Side-chain swaps in a nanobody against a SnoaL-like protein

The target is a SnoaL-like protein from Microbacterium agarici, possibly just one domain of it: MEINLPSDCGNAPRTIIVGEFVAKWAQGESDAVAEWLADEARWSIVGEGTHLGPRGSREAIPRITAERLDVLSIVAHGRFASCDGYLEAGTTRIAFSHVFRFAGASKSAKVAELRTYLVQTS

The starting nanobody, numbered sequentially rather than by an antibody scheme: EVQLVESGGGLVQAGGSLRLSCAASGSISNIRAMGWYRQAPGKQRVVVASIFSDGSTLYSNSVKGRFTISRDNAKNTVYLQMNSLKPEDTAVYYCWLYTKDNEFYWGQGTQVTVSS

Predicted complex (target, then binder):
């Protein structure tokens, strides 16, 4: 998989964590993704369903086997973060956005809520 | 507590190569990932490359194909092999590490200067 991260995001630990999370998510590495999720995590795939706990990652990884991930932006503030970008496989392109809420303000806090928007654009 | 020490920076002509090293010491437990970011004069810090505990790697688009990140688990050391260097690669390069407990550490940086 080709992975392109944004070159203009800051050096905040939460920004780096989001970049690593979305890369593992795009690769379909559900066990790795689960390590960032709090025990009470809620992961909503908007329009499809909500998955509970770290094992919800098994249902939230992409349905396509992507060849390319482009992350366009990563923004973090306080306990919140977001990112957007797209996945590509052959002629298929899926735009995505993730909105994160961490369990607390500390840098060690895990993801408590995650909302994912997916839009196939080709 | 973890301490990170970068080395291997210096002055090199365009097209040349450098290899950066970052040794981690102290109370090291459960490393999740190590990596590099860089900061050019007057610019913000940006991610360069990372390596996970499972050996998988990520690269920023600007260095992909030219830079290779690697890790020696026995020495808790991460390396950045930088080939085909360009003046745009001139920056202070910082090593970073984070643990499975989400504790984040970074070093003091090493200067890389690429002359045209």

All structures and binding outcomes here are computed predictions, not assay measurements.

What happens with L to K at position 58, in the nanobody's CDR2? The swap is predicted to weaken binding, so the starting design remains the incumbent. A charged side chain replaces a greasy one, but neither design docks reliably, leaving no contacts to explain the result.

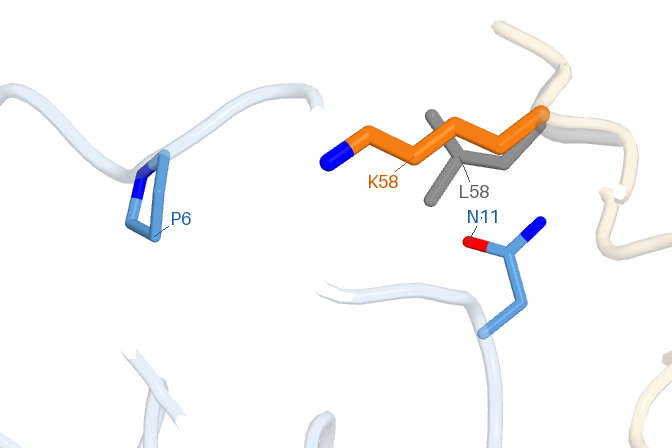
L to K at 58 near target P6 and N11, with the old binder laid onto the new pose, the old side chain gray, the new one orange and target residues blue. Each close-up shows one of several predicted models, with close polar atoms joined by dashes; a bond that most other predictions lack is treated as absent in the text.

What about F to K at position 52 with S to A at 56, both in CDR2? The predicted effect is negative, and the pair is dropped. An aromatic ring and a hydroxyl go together, and with the pose still uncertain, neither loss can be singled out.

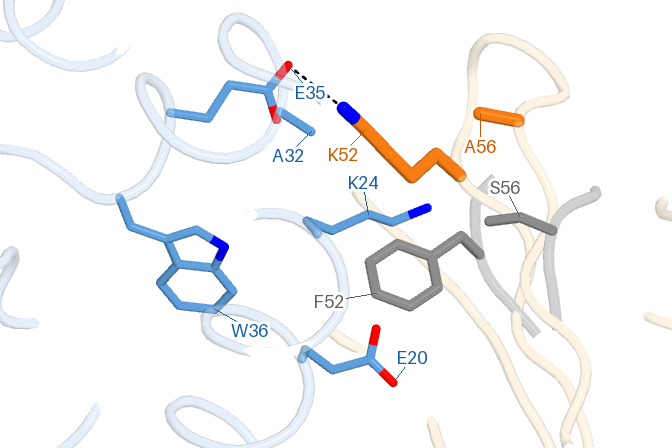
F to K at 52 and S to A at 56, with target E20, K24 and W36.

What does F to G at position 104, in CDR3, do? It is predicted to destabilize the complex and is discarded. Glycine removes a hydrophobic surface and loosens the backbone, though there is no dependable pose to show whether either matters.

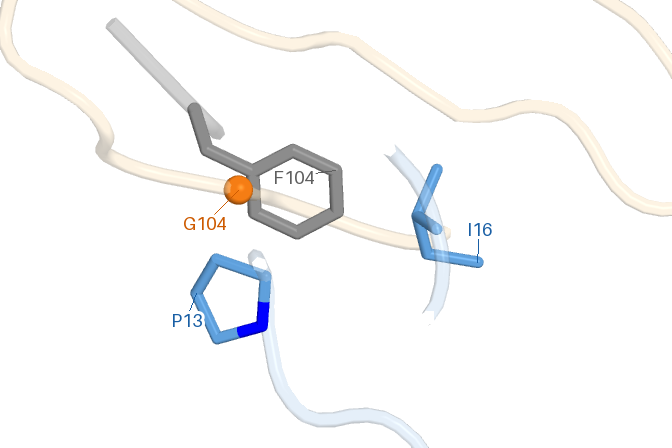
F to G at 104, with target P13 and I16.

How does N to F at position 102, also in CDR3, fare? This variant is predicted to strengthen binding and becomes the incumbent. A well-defined pose appears, with the new ring against target I17, W36, S108 and A109. That partly hydrophobic patch probably suits phenylalanine better than a small polar amide.

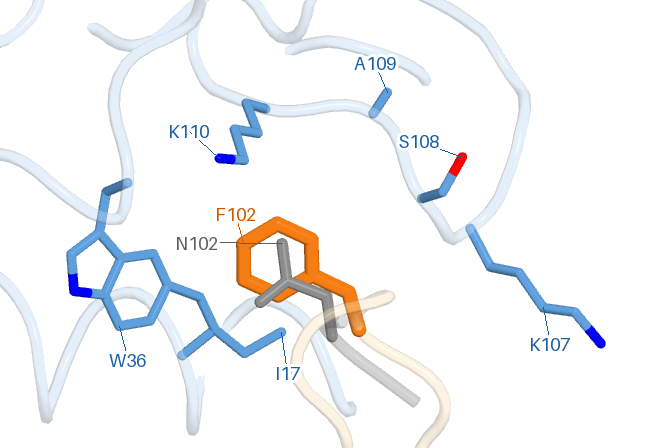
N to F at 102, with target I17, W36, S108 and A109.

What follows from D to E at position 101 with F back to N at 102? The pair is predicted to weaken binding and is rejected. The pose becomes uncertain again. Binder D101 only grazed target K107 and S108, so losing the ring at 102 is the likelier cause, although the swaps come together.

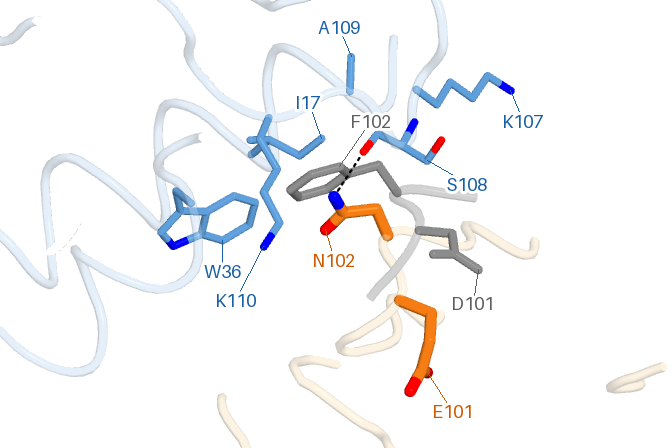
D to E at 101 and F to N at 102, with target I17, W36, K107 and S108.

What about R to G at position 32, in CDR1? The predicted effect is negative, so arginine stays. It formed salt bridges with target E20 and E35 and lay against target W36. Glycine offers neither charge nor reach, which plausibly explains why this variant has no settled pose.

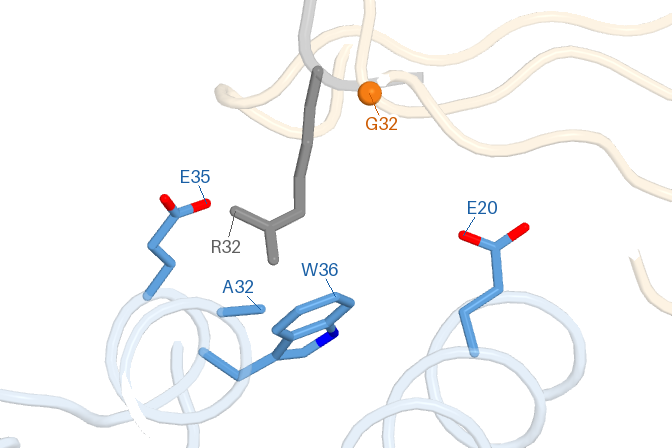
R to G at 32, with target E20, E35 and W36.

How does D to G at position 54, in CDR2, compare? Predicted binding is essentially unchanged, and the incumbent stands. The aspartate sat near the like-charged target E29, while glycine makes no lasting contact. Any relief may be offset elsewhere: the binder gains framework packing on target N11 and S7 but loses CDR3 contacts with target I17 and K107.

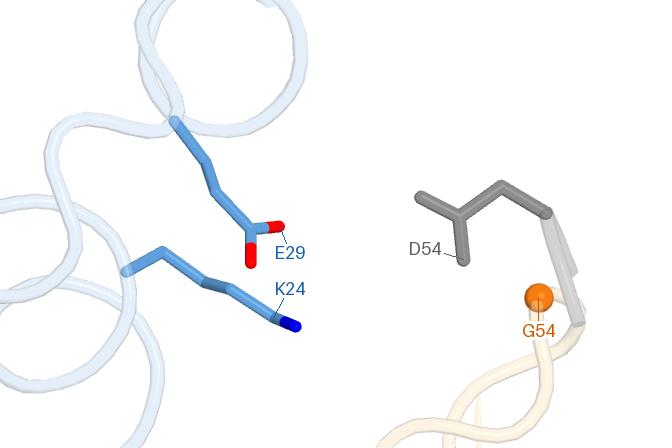
D to G at 54, with target K24 and E29.

What do R to K at position 32 and F to Y at 104 do together? They are predicted to destabilize the complex severely and are dropped. No reliable pose survives. Lysine keeps the charge but may not span target E20 and E35 as arginine did, while tyrosine brings a hydroxyl to a ring that rested on nonpolar target P13 and I16. Either could be responsible.

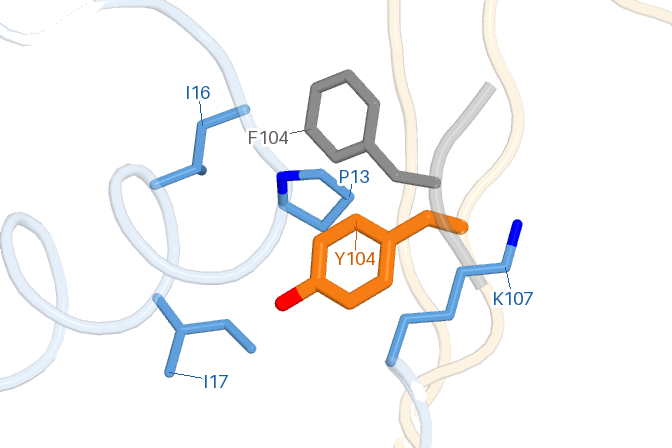
F to Y at 104, with target P13, I16, I17 and K107.

What about S to T at position 56, in CDR2? The predicted effect is strongly positive, making this the incumbent. Both residues hydrogen-bond to target K24, so that contact does not explain the gain. Elsewhere, binder V47 gains a backbone hydrogen bond with target C9, R45 packs against target N11 and R32 against target E20, while some CDR3 contacts lapse. Threonine's branched side chain may steady the loop and reseat the nanobody.

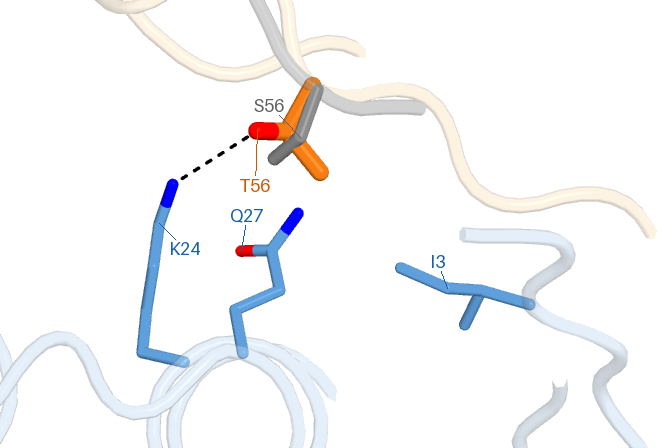
S to T at 56 near target I3, K24 and Q27, with the old binder laid onto the new pose.

What happens with Y to L at position 98, in CDR3? The swap is predicted to weaken binding sharply and is not kept. Tyrosine packed against target I16 and W36 and hydrogen-bonded to target E20, whereas leucine merely brushes W36. The backbone bond to target C9 also goes. The site seems to need reach and a polar tip.

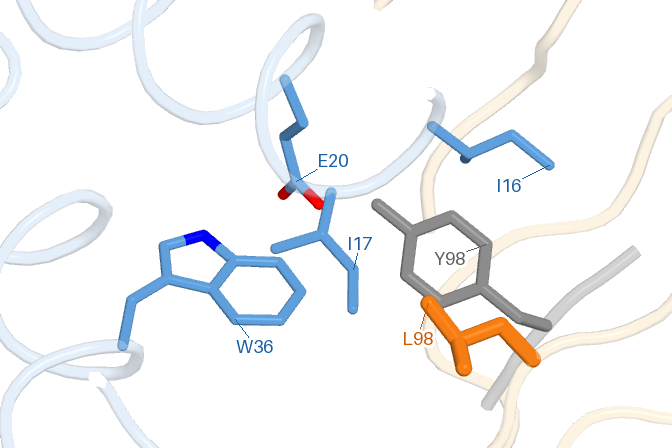
Y to L at 98, with target I16, E20 and W36.

How does R to N at position 32 with F to H at 52 fare? The predicted effect is strongly negative, and the incumbent holds. Short, neutral asparagine loses arginine's salt bridges to target E20 and E35. Histidine keeps phenylalanine's contact with target K24 but not with E20, and binder Y98 loses its hydrogen bond to that glutamate too. The shared retreat from E20 may account for the cost.

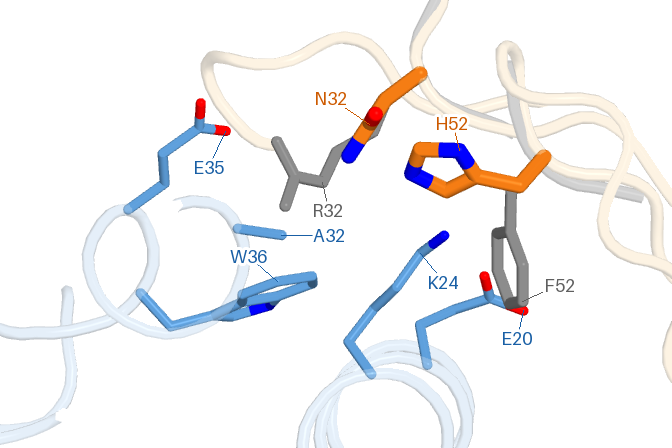
R to N at 32 and F to H at 52, with target E20, K24, E35 and W36.

What about K to Y at position 100 with F to E at 104, both in CDR3? This variant is predicted to destabilize the complex greatly and is discarded. Its pose is unresolved. Binder K100 had no persistent contact, but F104 covered target P13, I16, I17 and K107. A carboxylate on that mostly hydrophobic surface is the likelier problem, though it is not tested alone.

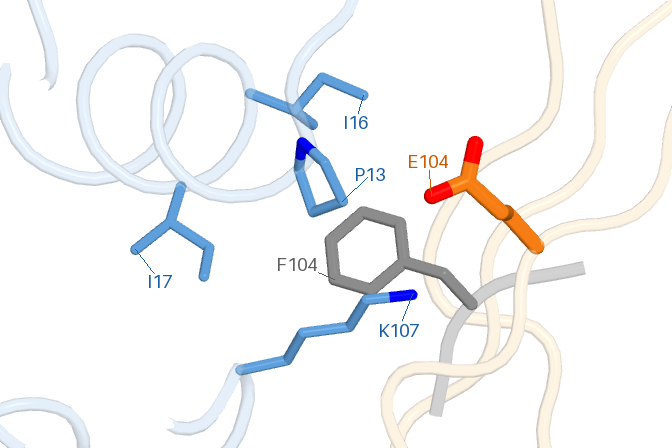
F to E at 104, with target P13, I16, I17 and K107.

What comes of T to K at position 57, in CDR2, with F to W at 102? Together they are predicted to stabilize the complex, and both enter the incumbent. Binder position 57 only skims target I3 either way. Tryptophan keeps the packing on target W36 and S108 and trades target K110 for I17. The larger ring may fit this patch better, but the credit belongs to the pair.

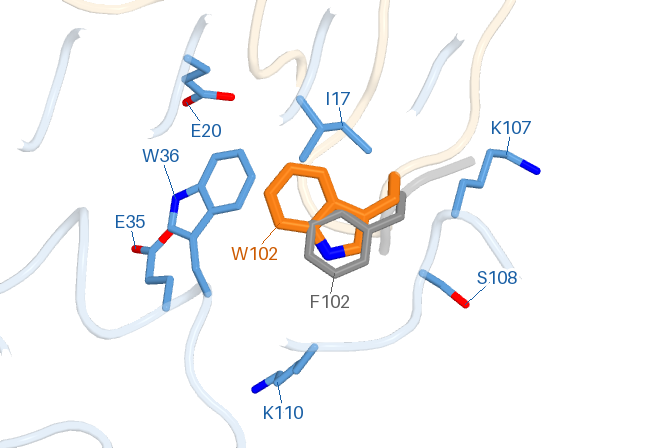
F to W at 102, with target I17, W36, S108 and K110.

What does L to F at position 58 do? It is predicted to weaken binding greatly, so leucine stays. That leucine nestled among target I3, L5 and A23, while the phenylalanine variant fails to dock convincingly. A broad, rigid ring may not fit this hydrophobic niche.

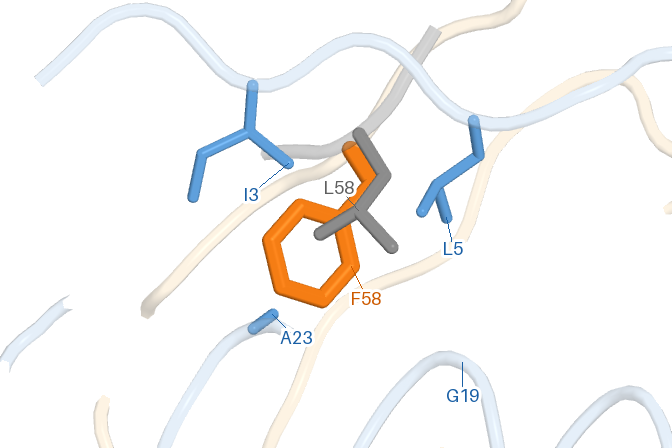
L to F at 58, with target I3, L5 and A23.

How about Y to I at position 98? The predicted effect is strongly negative, and tyrosine is retained. Isoleucine still touches target I16 but gives up both packing and hydrogen bonding with target E20, and the backbone bond to target C9 disappears. As with leucine, hydrophobicity alone appears insufficient.

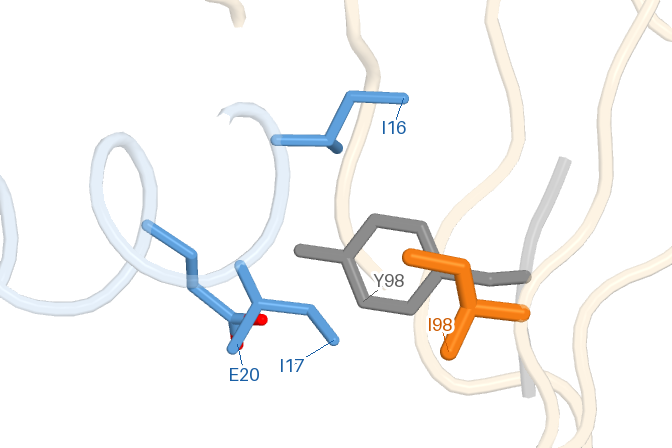
Y to I at 98, with target I16, I17 and E20.

What happens with W to N at position 102 and F to M at 104? The pair is predicted to destabilize the complex markedly and is dropped. Asparagine gains a hydrogen bond to the backbone of target S108, but neither new residue reaches target I17, and methionine also loses target K107. Backbone bonds to target I3 and C9 vanish. One new polar contact seems poor compensation for two rings.

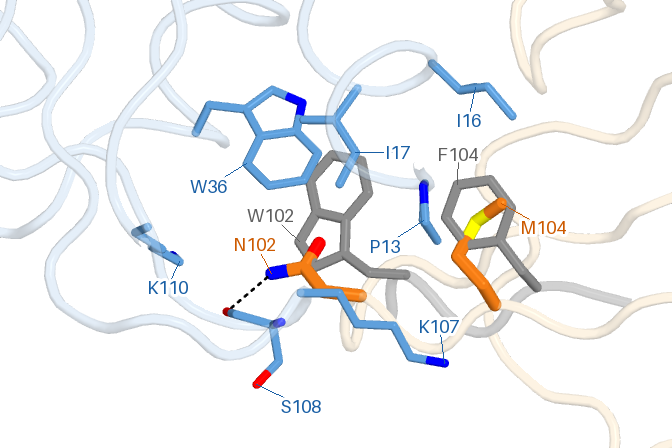
W to N at 102 and F to M at 104, with target P13, I16, I17, W36 and S108.

What about L to M at position 58 with W to S at 96, at the base of CDR3? This variant is predicted to strengthen binding and becomes the incumbent. Methionine keeps target I3 and L5 but leaves A23, and serine gives up tryptophan's contact with target I16. Binder Y37 now packs on I16, and V47 on target L5 and C9. Less bulk may let the framework settle closer, though neither swap is isolated.

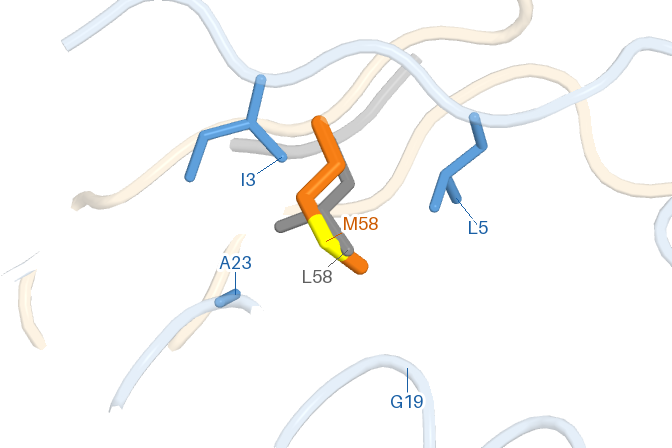
L to M at 58, with target I3, L5, G19 and A23.

How does R to H at position 32 with Y to M at 59, in CDR2, compare? The predicted effect is negative, so neither is adopted. Binder position 59 keeps its backbone hydrogen bonds to target I3 and L5. Histidine packs against and hydrogen-bonds to target E20, but both of arginine's salt bridges are gone, which is the more evident loss.

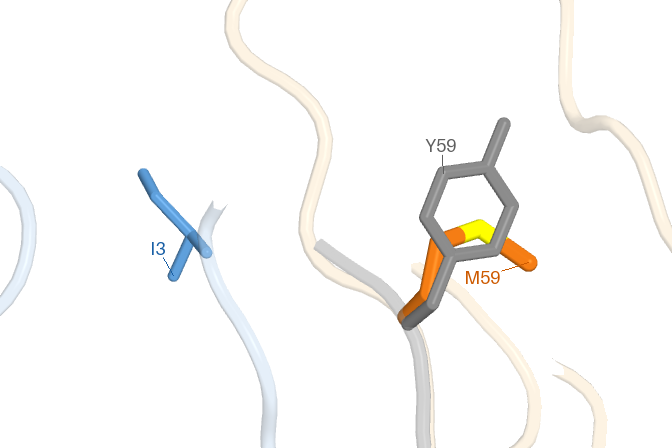
Y to M at 59, with target I3.

What follows from M back to L at position 58 with F to M at 104? The pair is predicted to weaken binding substantially and is rejected. Leucine regains target A23, but methionine at 104 keeps only target I16, losing P13, I17 and K107. That shrunken footprint is the probable cause, although the swaps are not separated.

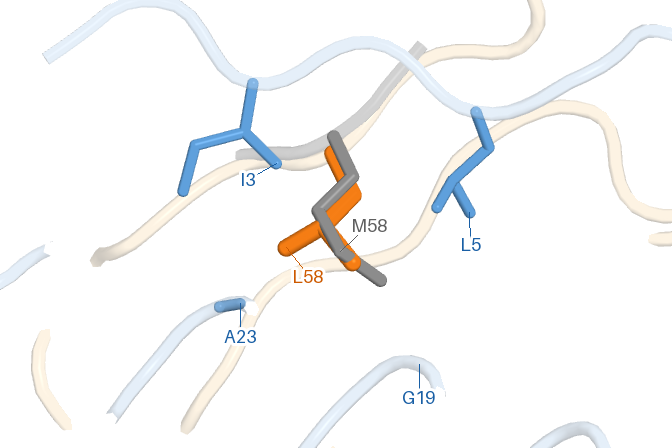
M to L at 58, with target I3, L5, G19 and A23.

The best design overall carries T56, K57, M58, S96 and W102. It has a well-defined modelled interface and is predicted to bind far more strongly than the start: EVQLVESGGGLVQAGGSLRLSCAASGSISNIRAMGWYRQAPGKQRVVVASIFSDGTKMYSNSVKGRFTISRDNAKNTVYLQMNSLKPEDTAVYYCSLYTKDWEFYWGQGTQVTVSS

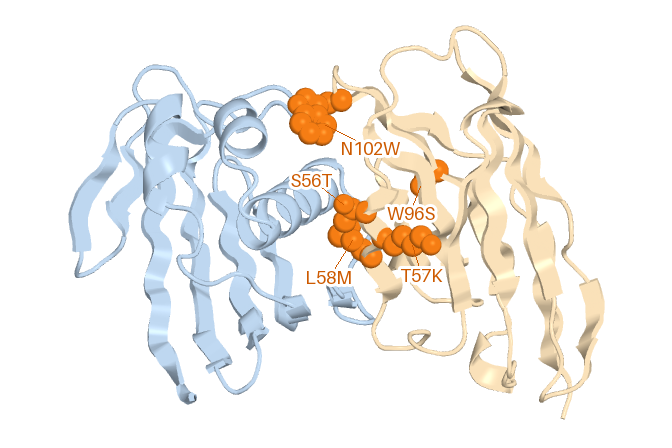
The whole final complex, with the target pale blue, the binder pale orange and side chains that differ from the start as orange spheres.

What does this target want from a binder? The predictions favor aromatic CDR3 side chains: tryptophan at 102 against target I17, W36 and S108, and phenylalanine at 104 over target P13, I16, I17 and K107. They favor arginine at 32 to bridge target E20 and E35, with tyrosine at 98 packing on target I16 and hydrogen-bonding to E20.

In CDR2, they favor threonine at 56, which in the final model hydrogen-bonds to target Q27, and a flexible hydrophobic residue at 58 against target I3 and L5. Binder F52 covers target E20, A23 and K24, while backbone bonds from binder V47, Y59 and N61 fasten target C9, I3 and L5. Serine at 96 is favored only as tested, alongside methionine at 58.

The predictions argue against lysine or phenylalanine at 58, leucine or isoleucine at 98, and asparagine at 102. Every variant that replaces binder R32 or F104 also fares worse, although most of those carry a second swap.